# Side-chain swaps in a minibinder against glutaconyl-CoA decarboxylase subunit gamma

The target is glutaconyl-CoA decarboxylase subunit gamma from Cytophagales.

Target sequence: MYQAIVNNGNVFQISQTKEGLSLNDTPLAWDLAPLPGGGFHILVEGRSYQAELVEYLPEEKVYSLKVNGKILQVKVKDRYDLLLDQLGMSDLASNKINQVKAPMPGLILDIKVSPGDTVKKGDPLLILEAMKMENVLKSPGDGQVQSILVKKGESVEKNQILIQF

Starting binder sequence: SYYALLRSLLRESGLGEGAVPPTPEGRAVVIAYLAAVLAAAPDGDDEEEDRQRIRRALLRLLPYLRNSPDARLRRLYRRFARRFRRLERQ

Predicted starting complex, target first:
């Protein structure tokens, strides 16, 4: 079970079943085509969309996506996030910046910062190739880079520490 | 139709299913894509715009099949390229 909250106000309940993805408990008919050079072509209910990931903010679990030229932001909450919401604990989870970790396995394509650099929230840190697309990892907050624990061309695992502040 | 061709291409090639890691992280990214697509609902219902968008996606995917190191995908290219050319004549 996932909840997806779009910055235009839409909220979707999406779950995985044996038959595929369900949207608000209704089976969803869709097809996903990876495109050379990044992004996807997506068919939903007979309609066509070209989409690419522009930015991922791992501390906020927010994805910035460009869909047919329009930029939208989506926050994705998993089961644990929803449980924390039910318990009233979501406000207690703080986004303190001391490390940036890989949100998924992938290949480091580029590193945009150096030790000693001062960054602000939203500044690009590095580019990670995952799922055949480039993902720009941006700083979740303000800080100064202390060390970079990975190199361009390196394969990384989920939760591997990439940058120390 | 370009739509039917693209759907057949995706199902026979496995590209759609192979593009997403079967991990919680991969699922979250797919969820984000779907939510953005659903929220982006088109201002108008323009079937010609959809048709051209699908056509352009096929134009990007067919060379990928042709140049693939996977011989199975190269064999699929020949069949789908022929079907695509037939649609272009219409």

All structures described here, and all verdicts on whether a swap helps, harms or preserves binding, are computed rather than measured.

## 1. L10I

L10, in the binder's first helix, rests against target A33. When L10I is introduced into the starting design, predicted binding is greatly improved. I10 keeps A33 and also reaches target D31 and L32, while binder R11 gains contact with D31. Isoleucine branches closer to the backbone than leucine, which probably fits this strand better. The mutant becomes the incumbent, the design on which further swaps are made.

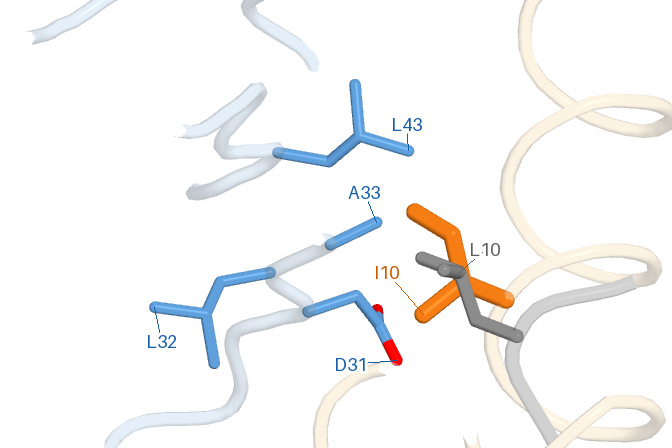
L10I beside target D31, L32, A33 and L43, with the old side chain gray, the new one orange and target residues blue. Only one of the repeated predictions is pictured each time, with dashes for its possible hydrogen bonds; the text follows the consensus of the predictions, so the two can differ.

## 2. Y33F

Binder Y33, in helix 2, lies among target F40, I42, A51, E52, L53 and L65, and hydrogen-bonds to the L53 backbone. Incorporating Y33F is predicted to leave affinity about the same. Phenylalanine loses the hydrogen bond but keeps the same neighbours, suggesting that the ring matters more than its hydroxyl. The incumbent retains tyrosine.

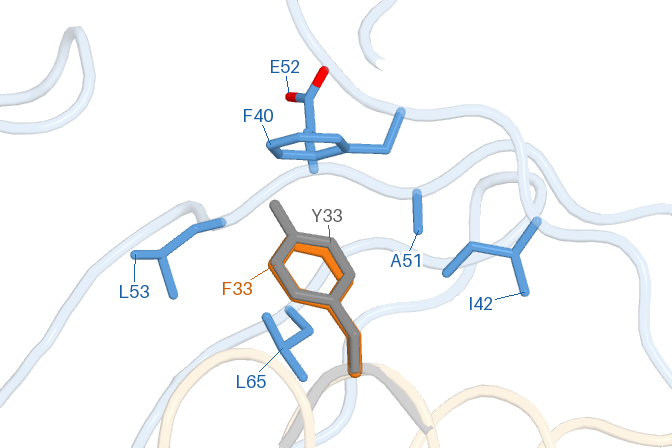
Y33F among target F40, I42, A51, E52, L53 and L65.

## 3. D50Y

Consider D50Y, which replaces a helix 3 aspartate that forms a salt bridge with target R47. Relative to the incumbent, modelled affinity is neither raised nor lowered. Y50 lies along target R47 and S48 and hydrogen-bonds to the G46 backbone, which may compensate for the lost charge pair. The swap is not kept.

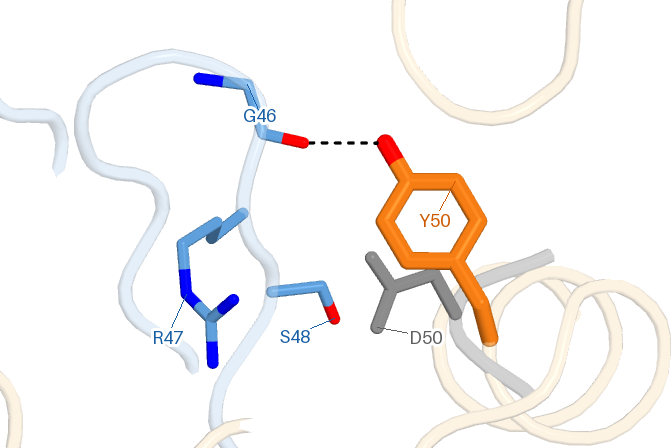
D50Y next to target G46, R47 and S48.

## 4. A32S

Binder A32, in helix 2, faces target Y63 and V74. The A32S mutant's predicted grip is no tighter or looser than before. Serine touches the same residues and is presumably small enough to occupy much the same space. The incumbent stands.

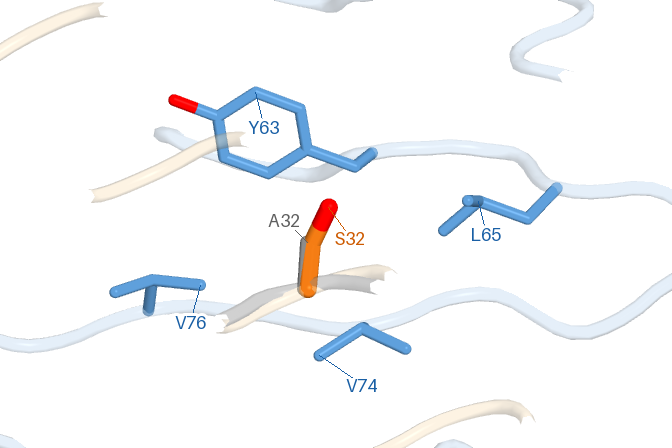
A32S with target Y63, L65, V74 and V76.

## 5. A19E/L38I

In the binder, loop residue A19 touches target P34 and F40, and helix 2 residue L38 meets target F12 and L23. The main point about A19E/L38I is that it leaves the computed interaction essentially alone. E19 retains only F40, while I38 keeps the partners of leucine. The loop seems to tolerate a charge, and position 38 a different hydrophobic shape, although opposing effects could cancel. Neither swap is carried forward.

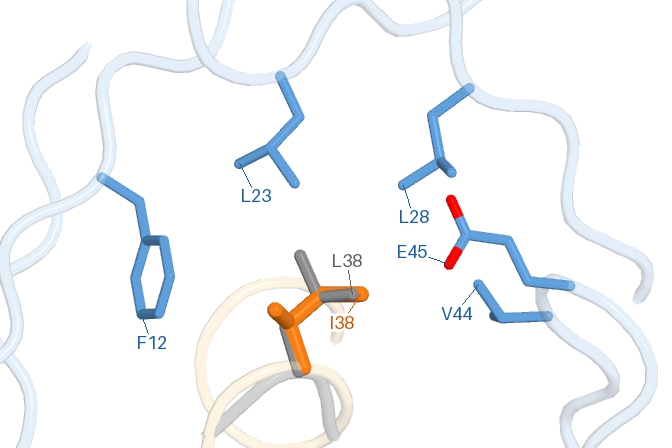
L38I near target F12, L23, L28, V44 and E45.

## 6. R53L/R60S

Both arginines belong to binder helix 3. R53 contacts target H41, Y49 and N68, with hydrogen bonds to N68 and the S48 backbone, while R60 touches target L35 and bonds to the P36 backbone. When R53L/R60S is introduced into the incumbent, predicted binding is severely weakened. The mutant cannot be placed reliably on the target, so its contacts are unknown. Losing the long hydrogen-bond donors is a plausible cause, but neither swap can be blamed individually. Both are discarded.

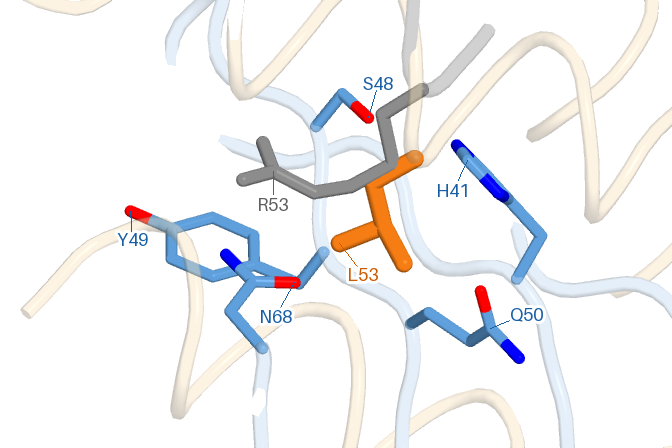
R53L, superimposed on the incumbent's pose, with target H41, S48, Y49, Q50 and N68.

## 7. R7K

In the incumbent, helix 1 residue R7 only grazes target D31 and L43. Incorporating R7K is not expected to alter affinity appreciably. Lysine makes equally marginal contact and preserves the positive charge, so there is probably little to gain or lose. Arginine stays.

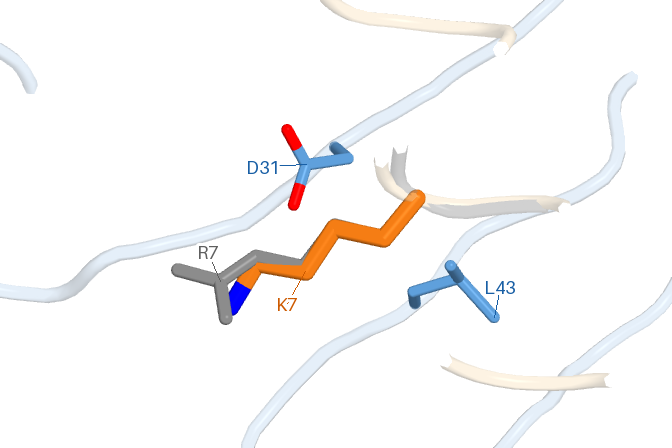
R7K near target D31 and L43.

## 8. A36K

Consider A36K, at a helix 2 alanine that sits against target L65. Relative to the incumbent, predicted affinity is sharply lowered. No dependable model of the complex emerges. A likely explanation is that a long, charged side chain cannot fit where a methyl group meets a hydrophobic surface. The swap is rejected.

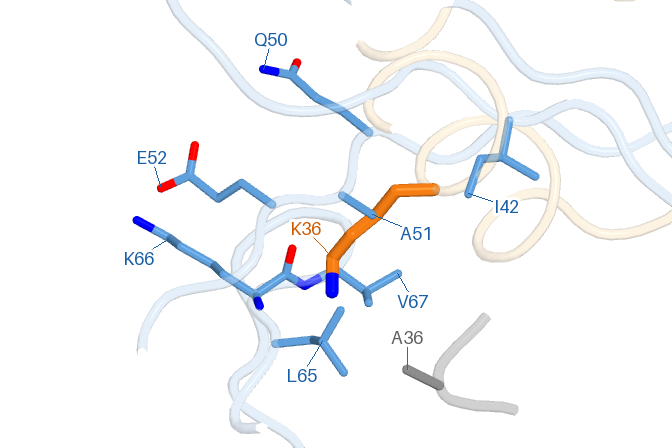
A36K, overlaid on the incumbent's pose, with target residues including I42, A51, L65 and V67.

## 9. A40V

Binder A40, late in helix 2, contacts target V67. The A40V mutant's modelled hold on the target is about as tight as before. Valine additionally reaches target K70 and L72, and binder D43 forms a salt bridge with K70. Contacts with target F40 and N10 are lost elsewhere, perhaps offsetting these gains. The incumbent is unchanged.

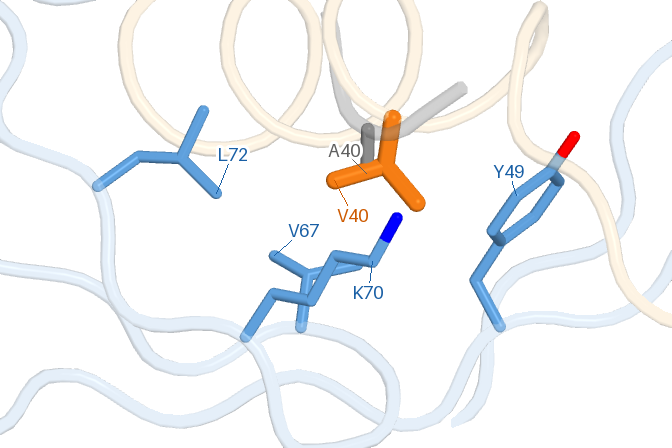
A40V beside target Y49, V67, K70 and L72.

## 10. P42A

Binder P42, in the loop after helix 2, leans on target R47. The thing to know about P42A is that it has little effect on the predicted interaction. Alanine makes no lasting target contact, while binder D43 pairs with target K70. The proline's contact therefore appears dispensable, but the swap offers no advantage and is not adopted.

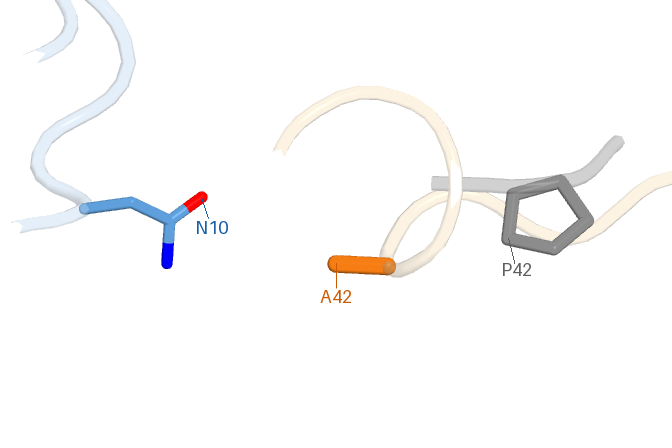
P42A near target N10, with the earlier binder superimposed on the mutant's pose.

## 11. I31S/A32I

In binder helix 2, I31 touches target Y2, I14 and V76, and A32 touches target Y63 and V74. When I31S/A32I enters the incumbent, computed binding is weakened. S31 loses V76, whereas I32 adds target L65 and V76, and nearby binder V29 loses target Y63. A polar group on a hydrophobic patch may be costly, or the larger residue 32 may crowd the helix; the paired swap cannot distinguish these possibilities. The mutant is set aside.

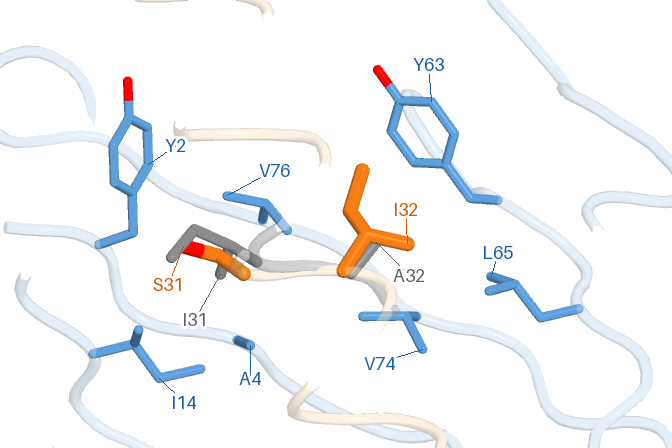
I31S/A32I against target Y2, A4, I14, Y63, L65, V74 and V76.

## 12. A39V/D43E

Binder A39, in helix 2, nestles against target V6, N10 and F12, with a backbone hydrogen bond to N8. D43, in the following loop, has no consistent target partner. Incorporating A39V/D43E is predicted to reduce affinity greatly, and no trustworthy bound arrangement is found. Crowding by valine seems likelier than harm from a slightly longer acidic loop residue, although neither swap is tested alone. The incumbent stands.

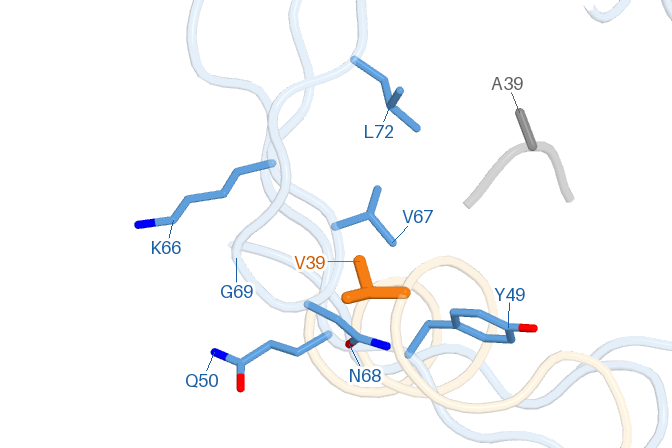
A39V, placed onto the incumbent's pose, with target residues including Y49, V67, N68 and L72.

## 13. V20A/L61V

Consider V20A/L61V. Binder loop residue V20 contacts target F40, and L61 in helix 3 contacts target L35. Relative to the incumbent, modelled affinity is much lower. Neither shortened side chain stays in contact with the target, and binder A19 and R60 also lose packing contacts. The smaller residues probably leave this region poorly covered, though their separate contributions are unknown. Neither is kept.

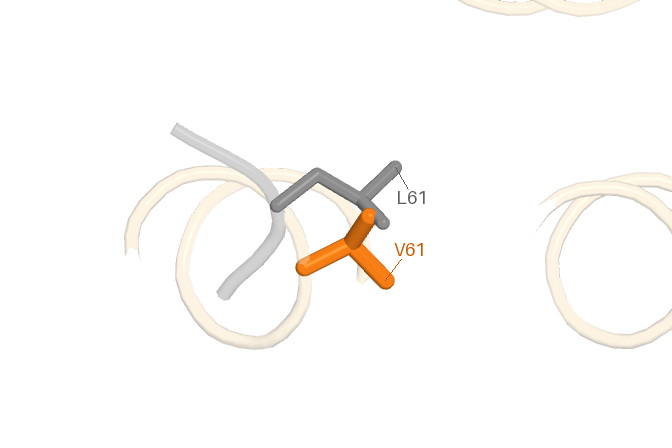
L61V, with the earlier binder overlaid on the mutant's pose and no target residue near enough to draw.

## 14. A28L

Binder A28, in helix 2, only brushes target Y63 and V76. The A28L mutant's predicted grip is far looser than before, and its position on the target is too uncertain to assign contacts. Alanine's faint contacts do not explain so large a loss, although leucine may simply lack room. The incumbent keeps alanine.

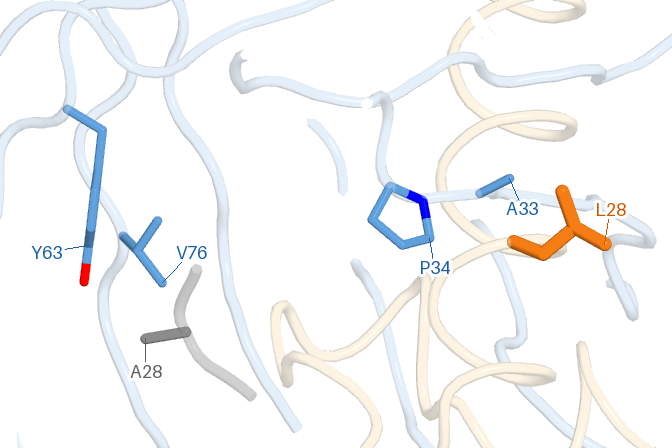
A28L, superimposed on the incumbent's pose, with target A33, P34, Y63 and V76.

## 15. V20F/I31A

Binder V20 meets target F40 from the loop, while I31 meets target Y2, I14 and V76 from helix 2. The central result for V20F/I31A is that it strengthens the predicted interaction. F20 spans target L32 and F40. A31 keeps Y2 and I14 but gives up V76. Nearby, the backbone of binder P24 gains a hydrogen bond to target Y2, and binder R27 and A28 gain contact with target Q16 and Y2, respectively. The aromatic ring may cover more hydrophobic surface while alanine lets the helix settle, but the credit belongs to the pair. This mutant becomes the incumbent.

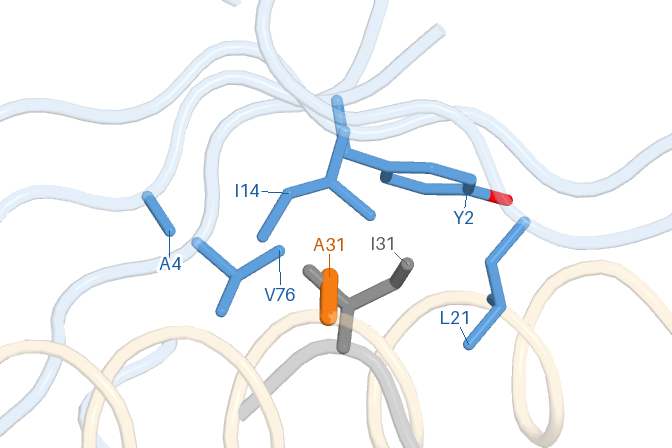
I31A beside target Y2, A4, I14, L21 and V76.

## The resulting design and the target's preferences

The best design overall is L10I/V20F/I31A, which is predicted to bind far better than the start, with a confidently modelled interface.

Final binder sequence: SYYALLRSLIRESGLGEGAFPPTPEGRAVVAAYLAAVLAAAPDGDDEEEDRQRIRRALLRLLPYLRNSPDARLRRLYRRFARRFRRLERQ

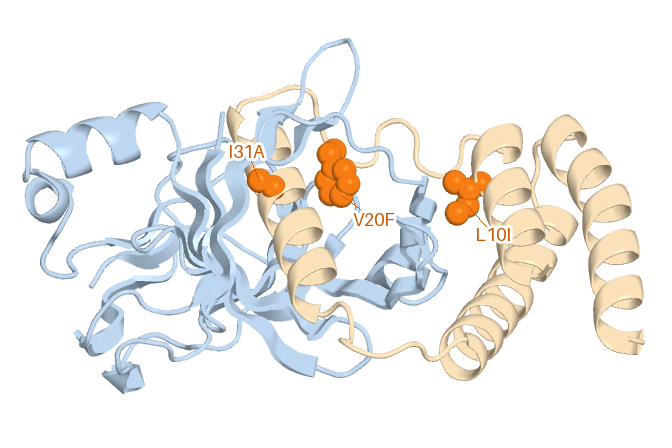
The whole final complex, with the target pale blue, the binder pale orange and the side chains of L10I/V20F/I31A as orange spheres.

The predictions favor a largely hydrophobic helix 2 laid against the target's strands. Binder position 33 presents an aromatic ring, either tyrosine or phenylalanine, to the patch around target F40 and L65, supported by binder L34, V37 and L38. Isoleucine at binder position 10, against target D31 to A33, gives the only gain traced to a single swap. Phenylalanine at binder position 20 is favored in combination with alanine at 31. On helix 3, the models favor keeping R53 and R60, which hydrogen-bond to the target backbone.

The predictions also favor small side chains where helix 2 approaches the target: alanine at 28, 36 and probably 39, and alanine or serine at 32. Changes to avoid are leucine at 28, lysine at 36, and the pairs A39V/D43E, I31S/A32I, R53L/R60S and V20A/L61V. Binder positions 7, 40, 42 and 50, and 19 together with 38, tolerate the swaps tried, but added contacts there do not by themselves bring tighter predicted binding.